Mutating a minibinder against a bacterial plasmid stabilization protein

The target is a bacterial plasmid stabilization protein with this sequence: MTPISILHEAEIELWEAVQFYENRCAGLGLDFEREIKAAIELIQRSPGRWPLRKDGTRRYLIHRFPYFVVYLIHKGHVWIIAFAHCRRKPGYWSGRARRAEPRRRRRRE

The starting minibinder has this sequence: SAILVLLDIFRAVYDAYRREGPRATPEKLLREIERAIAASPEVKMTARPLPPTPDYDFVFEIRVYDDGGRLAARYRQSFFRDGRQRVERLQ

Folding the sequences together gives this model.
Amino acid sequence: MTPISILHEAEIELWEAVQFYENRCAGLGLDFEREIKAAIELIQRSPGRWPLRKDGTRRYLIHRFPYFVVYLIHKGHVWIIAFAHCRRKPGYWSGRARRAEPRRRRRRE
Amino acid sequence: SAILVLLDIFRAVYDAYRREGPRATPEKLLREIERAIAASPEVKMTARPLPPTPDYDFVFEIRVYDDGGRLAARYRQSFFRDGRQRVERLQ
């Protein structure tokens, strides 16, 4: 079971999508949440299963909804960096990969 | 992860809200939230009801704390009178 974290910008995207579907039909946002949870659990079990892209990310296509889970693996830790709608510009998450990497305090503070 | 626990909470509360119908109360729904929180003790969370508004039957605040006991995140879960729900991250 691989440890997992979700970047803040990805979390915002998750709740925006849940709200979008729930506004269309009561309970549809819960269907979306269920698919997302299942996707996260699959990624945790087999994080290297999906192809590594040139930008260092991997992508899992959600079954019933037009979304990818965009994630990366760093030092045995899974970072979810986006819940991306399929119509979004590919690679819009490119600046987020640096924020997923653990940062050490240097000489500041 | 805290977000997996939050997903479980939102599902449990929504199911309870739908099951109770006109019998739903803040206390019954809060009990479901607290049960879901207790099921995942590795994540520190609390929940409390918030005052209702003209648009919502029930409103809850969920607070997530880090290992040092400091507030890490706040969420609001709201239930509209038409049966829809809304989840917002506040901080």

Every structure and binding effect described here is computed, not measured.

Step 1 gives the binder tryptophan in place of Phe10 and lysine in place of Arg89. In this variant, the predicted hold on the target is weaker than in the starting design. Phe10, on the binder's first helix, rests against target Trp15, while Arg89, on its fourth strand, touches target His8 and forms a salt bridge with target Glu11. The variant cannot be placed reliably, so its contacts offer no explanation. The starting design remains the running best.

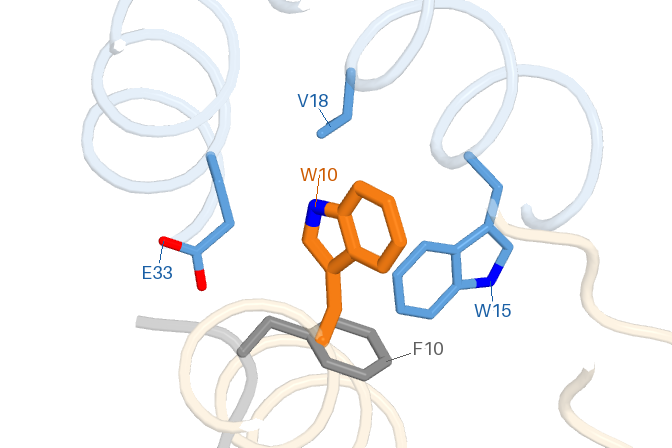
Tryptophan in place of binder Phe10, with the old side chain in gray, the new one in orange, and target Trp15, Val18 and Glu33 in blue. Only one of the repeated predictions is pictured each time, with dashes for its possible hydrogen bonds; the discussion ignores those that don't recur across predictions.

Step 2 puts arginine in place of Tyr75 on the binder's third strand, and leucine in place of both Gln85 and Val87 on the fourth. Computationally, this binder compares unfavorably with the running best. Tyr75 hydrogen bonds to target Glu11 and lies against target Trp15, whereas arginine only grazes them. The leucines preserve the old packing, and Leu85 adds a backbone hydrogen bond to target Gln19, but binder Arg84 lets go of target Glu22 and Asn23. Either loss could account for the result.

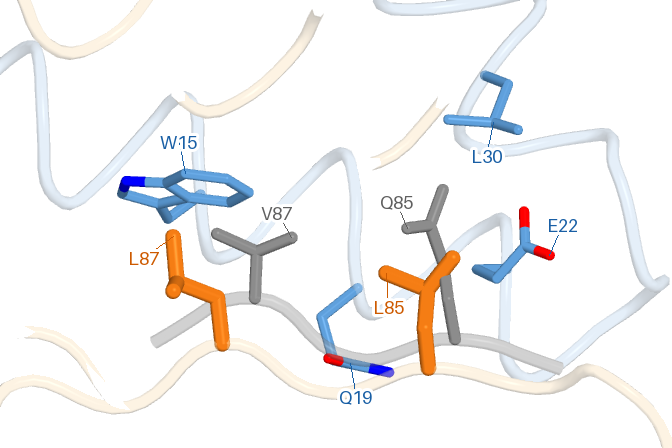
Leucines in place of binder Gln85 and Val87, with target Trp15, Gln19, Glu22 and Leu30.

Step 3 tries phenylalanine in place of Leu6 and valine in place of both Arg18 and Arg89. If these mutations were made in the binder, binding would be expected to suffer. Position 6 touches target Trp15 either way, and position 18 has no lasting contact. Val89 also reaches Trp15, but gives up target His8 and the salt bridge to target Glu11. That missing charge pair is a plausible cause, though it is not tested alone.

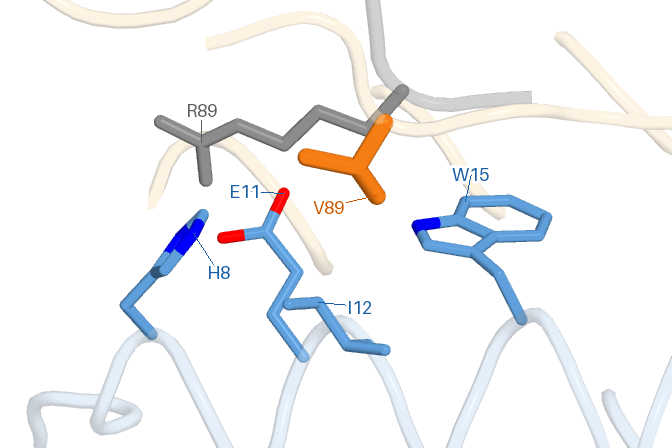
Valine in place of binder Arg89, with target His8, Glu11, Ile12 and Trp15.

Step 4 puts arginine in place of Tyr14 and leucine in place of Tyr17 on the binder's first helix. The variant's modelled hold on the target is far weaker. Tyr14 lies against target Gly27 and Leu30 and hydrogen bonds to the Gly27 backbone, while Tyr17 has no steady partner on the target. No dependable complex emerges, so the loss of the ring at position 14 is only a suspect.

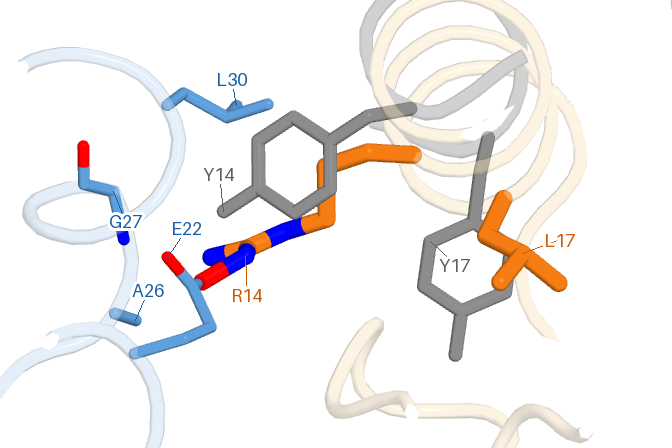
Arginine in place of binder Tyr14 and leucine in place of Tyr17, with target Glu22, Ala26, Gly27 and Leu30.

Step 5 tests tryptophan in place of binder Leu6. Its computed binding is less favorable than that of the running best. Both side chains meet target Trp15, but binder Tyr75 now loses its hydrogen bond and packing with target Glu11, and binder Arg89 stops packing there too. The bulky ring may be displacing its neighbors.

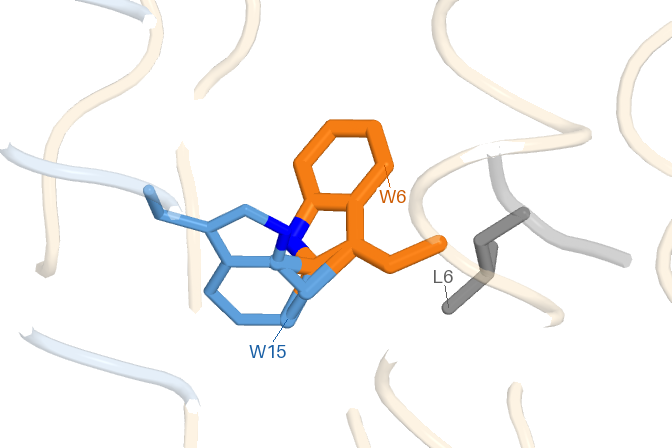
Tryptophan in place of binder Leu6, with target Trp15.

Step 6 gives the binder tryptophan in place of Tyr14, valine in place of Arg18 and tyrosine in place of Arg89. Together they are predicted to compromise binding. Trp14 keeps target Leu30 but loses the hydrogen bond to target Gly27. Tyr89 keeps target His8 but has no charge to offer target Glu11, from which binder Tyr75 also separates. With polar contacts gone at both ends of the site, no single mutation can be blamed.

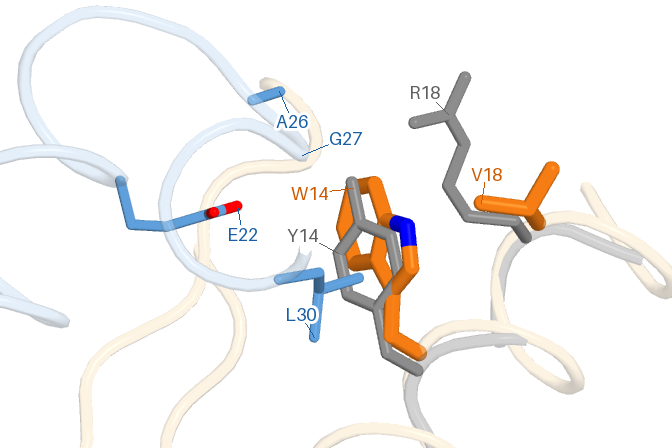
Tryptophan in place of binder Tyr14 and valine in place of Arg18, with target Glu22, Ala26, Gly27 and Leu30.

Step 7 puts isoleucine in place of Leu6, lysine in place of Leu7 and asparagine in place of Asp8. The binder's predicted hold is far weaker. In the running best, both leucines touch target Trp15, Leu7 also lies along target Glu33 and Lys37, and Asp8 forms a salt bridge with that lysine. The variant has no reliable pose, but adding a positive charge near Lys37 while removing its acidic partner is likely to be costly.

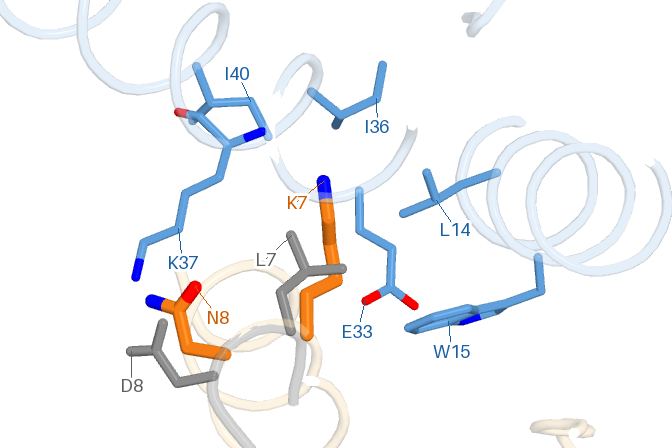
Lysine in place of binder Leu7 and asparagine in place of Asp8, overlaid on the earlier pose with target Trp15, Glu33, Ile36 and Lys37.

Step 8 tests histidine in place of binder Gln85. Computationally, it binds far more favorably than the running best. Glutamine simply leans on target Glu22. Histidine keeps that contact, adds a backbone hydrogen bond to it, touches target Leu30 and hydrogen bonds to target Glu33. A ring that can both pack and donate a hydrogen bond seems well suited to this partly greasy, partly acidic patch. Next door, binder Arg86 gains a hydrogen bond to target Gln19, while binder Arg84 stops packing against target Asn23. His85 is carried forward.

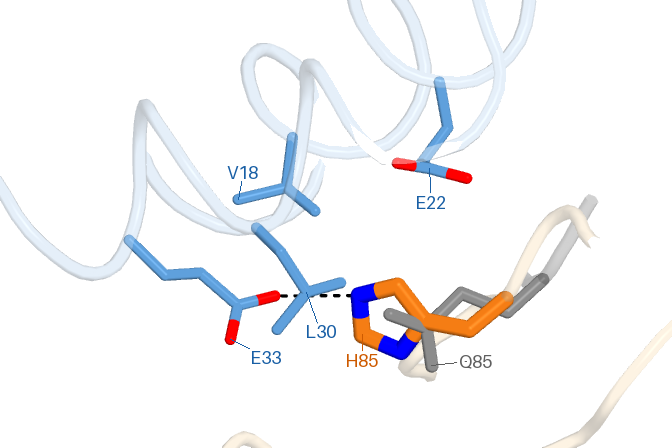
Histidine in place of binder Gln85, with target Val18, Glu22, Leu30 and Glu33.

Step 9 gives the binder glutamine in place of Ile3, serine in place of His85 and leucine in place of Val87. With these mutations, binding would be expected to fall sharply. Ile3 sits among target Ile6, Leu14 and Trp15, and Val87 also touches Trp15. Glutamine may be too polar for that patch, and serine too short to replace the histidine's contacts, but there is no trustworthy pose to check either idea.

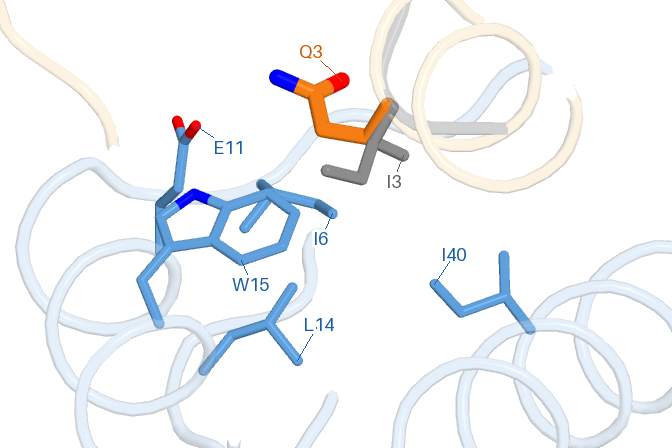
Glutamine in place of binder Ile3, overlaid on the earlier pose with target Ile6, Glu11, Leu14, Trp15 and Ile40.

Step 10 puts glutamine in place of Arg11 on the binder's first helix. The predicted hold is essentially unchanged. Arg11 touches target Leu30 but sits near the like charge of target Arg34. Neutral glutamine packs against both, while binder His85 loses its contact with Leu30. The gain and loss may cancel, and the running best keeps Arg11.

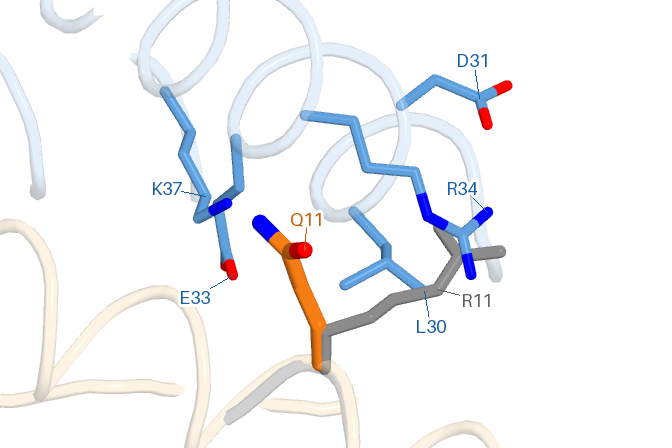
Glutamine in place of binder Arg11, with target Leu30, Asp31, Glu33, Arg34 and Lys37.

Step 11 tests glycine in place of Phe80 on the binder's third strand. Its computed binding is much less favorable than that of the running best. Neither residue makes steady contact with the target, yet the interface shifts. Binder Phe10 moves from target Trp15 to Val18, binder Tyr75 leaves Trp15 as binder Leu6 meets it, and binder Asp8 approaches the like charge of target Glu33. Glycine favors strands poorly, so Phe80 may support the fold that positions these residues.

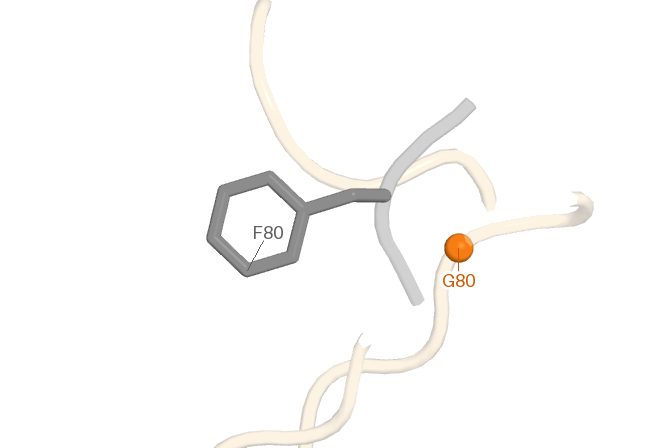
Glycine in place of binder Phe80, with the old binder overlaid on the new pose and no target residue near enough to draw.

Step 12 tries lysine in place of binder Leu7 by itself. This mutation is predicted to compromise binding severely. Leucine fits against target Trp15, Glu33 and Lys37, whereas the lysine variant finds no convincing pose. Burying a positive charge beside target Lys37 is the likely problem, and it may explain much of step 7 as well.

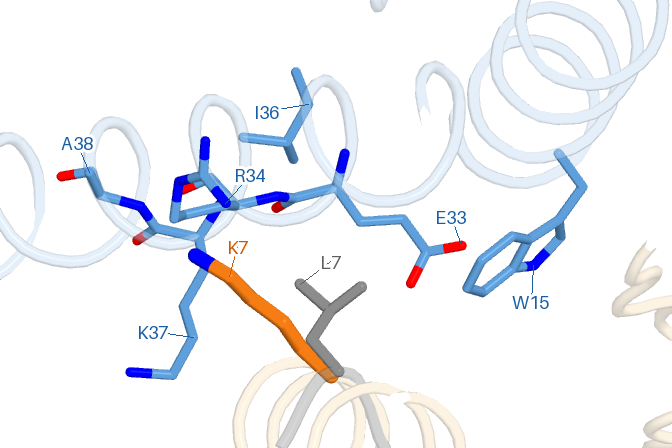
Lysine in place of binder Leu7, overlaid on the earlier pose with target Trp15, Glu33, Arg34, Ile36 and Lys37.

Step 13 gives the binder phenylalanine in place of Leu7, tryptophan in place of Tyr17 and phenylalanine in place of Ile62. The variant's modelled hold is stronger. Phe7 keeps the leucine's partners and also reaches target Leu14 and Ile36, apparently filling the hydrophobic space between the target's helices. Binder Arg11 gains a salt bridge with target Asp31, and binder Arg89 leaves target His8. Positions 17 and 62 have no steady target contact but could contribute through the fold, so Phe7 cannot take sole credit. All three mutations join the running best.

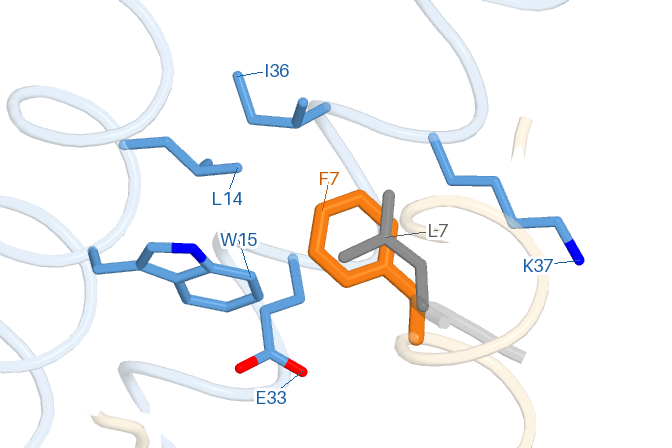
Phenylalanine in place of binder Leu7, with target Leu14, Trp15, Glu33, Ile36 and Lys37.

Step 14 puts methionine in place of Ser1 at the binder's N terminus. Computationally, it binds less favorably than the running best. Serine only brushes target Ile4 and Ile6, while methionine settles against both and against target Ile40. However, binder His85 loses its hydrogen bond to target Glu33, and binder Arg84 leaves target Glu22. Those distant losses seem to outweigh the new packing.

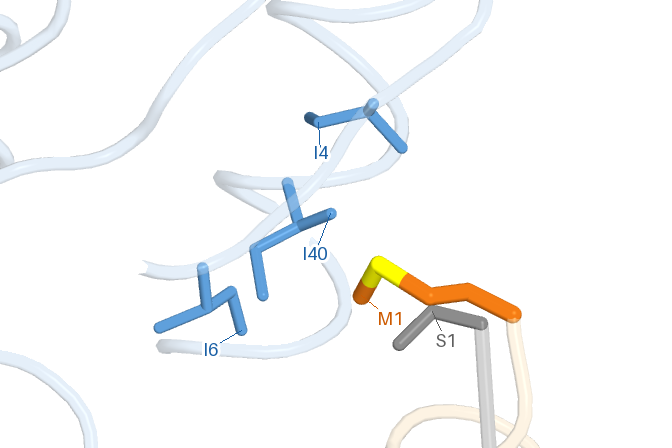
Methionine in place of binder Ser1, with target Ile4, Ile6 and Ile40.

Step 15 gives the binder tryptophan in place of Tyr75, arginine in place of His85 and tyrosine in place of Arg86. If these were made, binding would be expected to stay about the same. Trp75 and Tyr86 keep the old packing but lose hydrogen bonds to target Glu11 and Gln19, respectively. Arg85 forms a salt bridge with target Glu33, while binder Arg11 loses its bridge to target Asp31. The trades appear to balance, and none of the mutations is kept.

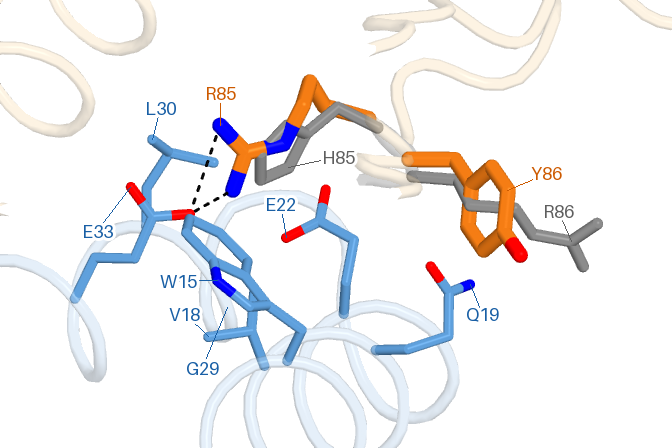
Arginine in place of binder His85 and tyrosine in place of Arg86, with target Gln19, Glu22, Leu30 and Glu33.

Step 16 tests asparagine in place of Arg84 on the binder's fourth strand. The predicted hold is weaker. Arginine stretches across target Glu22 and Ala26 and hydrogen bonds to target Asn23, whereas the shorter asparagine just skims Ala26. Binder His85 also loses its hydrogen bonds to target Glu22 and Glu33, suggesting that Arg84 helps seat its neighbor.

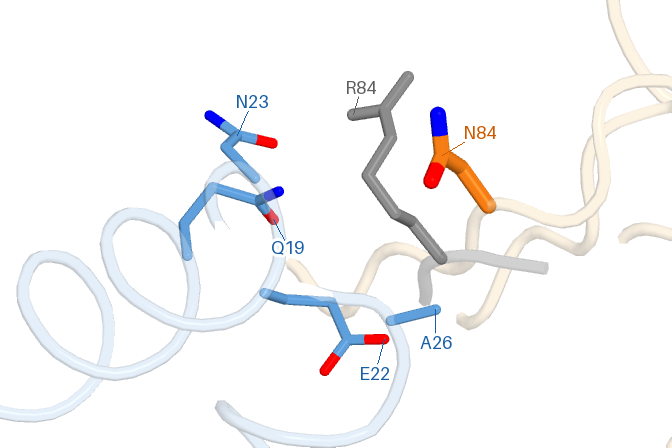
Asparagine in place of binder Arg84, with target Gln19, Glu22, Asn23 and Ala26.

Step 17 gives the binder glutamine in place of Arg11 and isoleucine in place of Phe79. Its computed binding compares favorably with the running best. Gln11 gives up the salt bridge to target Asp31 but replaces the like-charge encounter with target Arg34 with a hydrogen bond. Position 79, on the third strand, has no steady target contact before or after. Since glutamine alone makes little difference in step 10, the gain may depend on Ile79 or on the mutations from step 13. Both new mutations are kept.

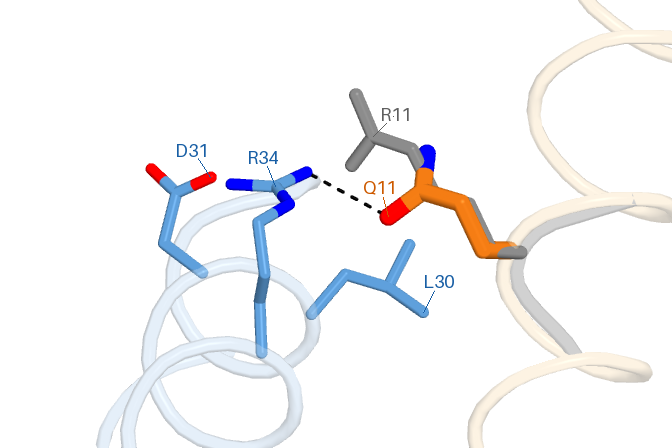
Glutamine in place of binder Arg11, with target Leu30, Asp31 and Arg34.

The overall best design carries Phe7, Gln11, Trp17, Phe62, Ile79 and His85. It has a confidently modelled interface and is predicted to bind far better than the starting design.

Its sequence is: SAILVLFDIFQAVYDAWRREGPRATPEKLLREIERAIAASPEVKMTARPLPPTPDYDFVFEFRVYDDGGRLAARYRQSIFRDGRHRVERLQ

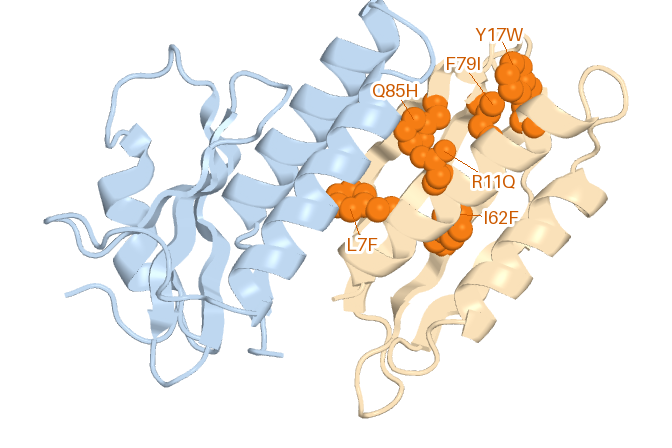
The whole final complex, with the target in pale blue, the binder in pale orange and the side chains that differ from the start as orange spheres.

The predictions favor a binder that surrounds target Trp15 with hydrophobic side chains, here Ile3, Phe7, Phe10, Tyr75 and Val87. Binder position 7 suits a large nonpolar residue. Position 85 suits one that can both touch target Leu30 and bond to target Glu33: histidine gives the clearest single gain, and arginine is tolerated in combination.

Around that core, the favored designs pair binder Asp8 with target Lys37, and binder Arg89 and Tyr75 with target Glu11. They keep binder Tyr14 against target Gly27 and Leu30, and a long arginine at binder position 84 beside target Glu22. Neutral glutamine at binder position 11 is compatible with target Arg34.

The predictions argue against lysine at binder position 7, tryptophan at 6, asparagine at 84 and glycine at 80, even though that last position lies outside the interface. They also caution against extra packing, as with methionine at position 1, when it comes at the expense of hydrogen bonds elsewhere.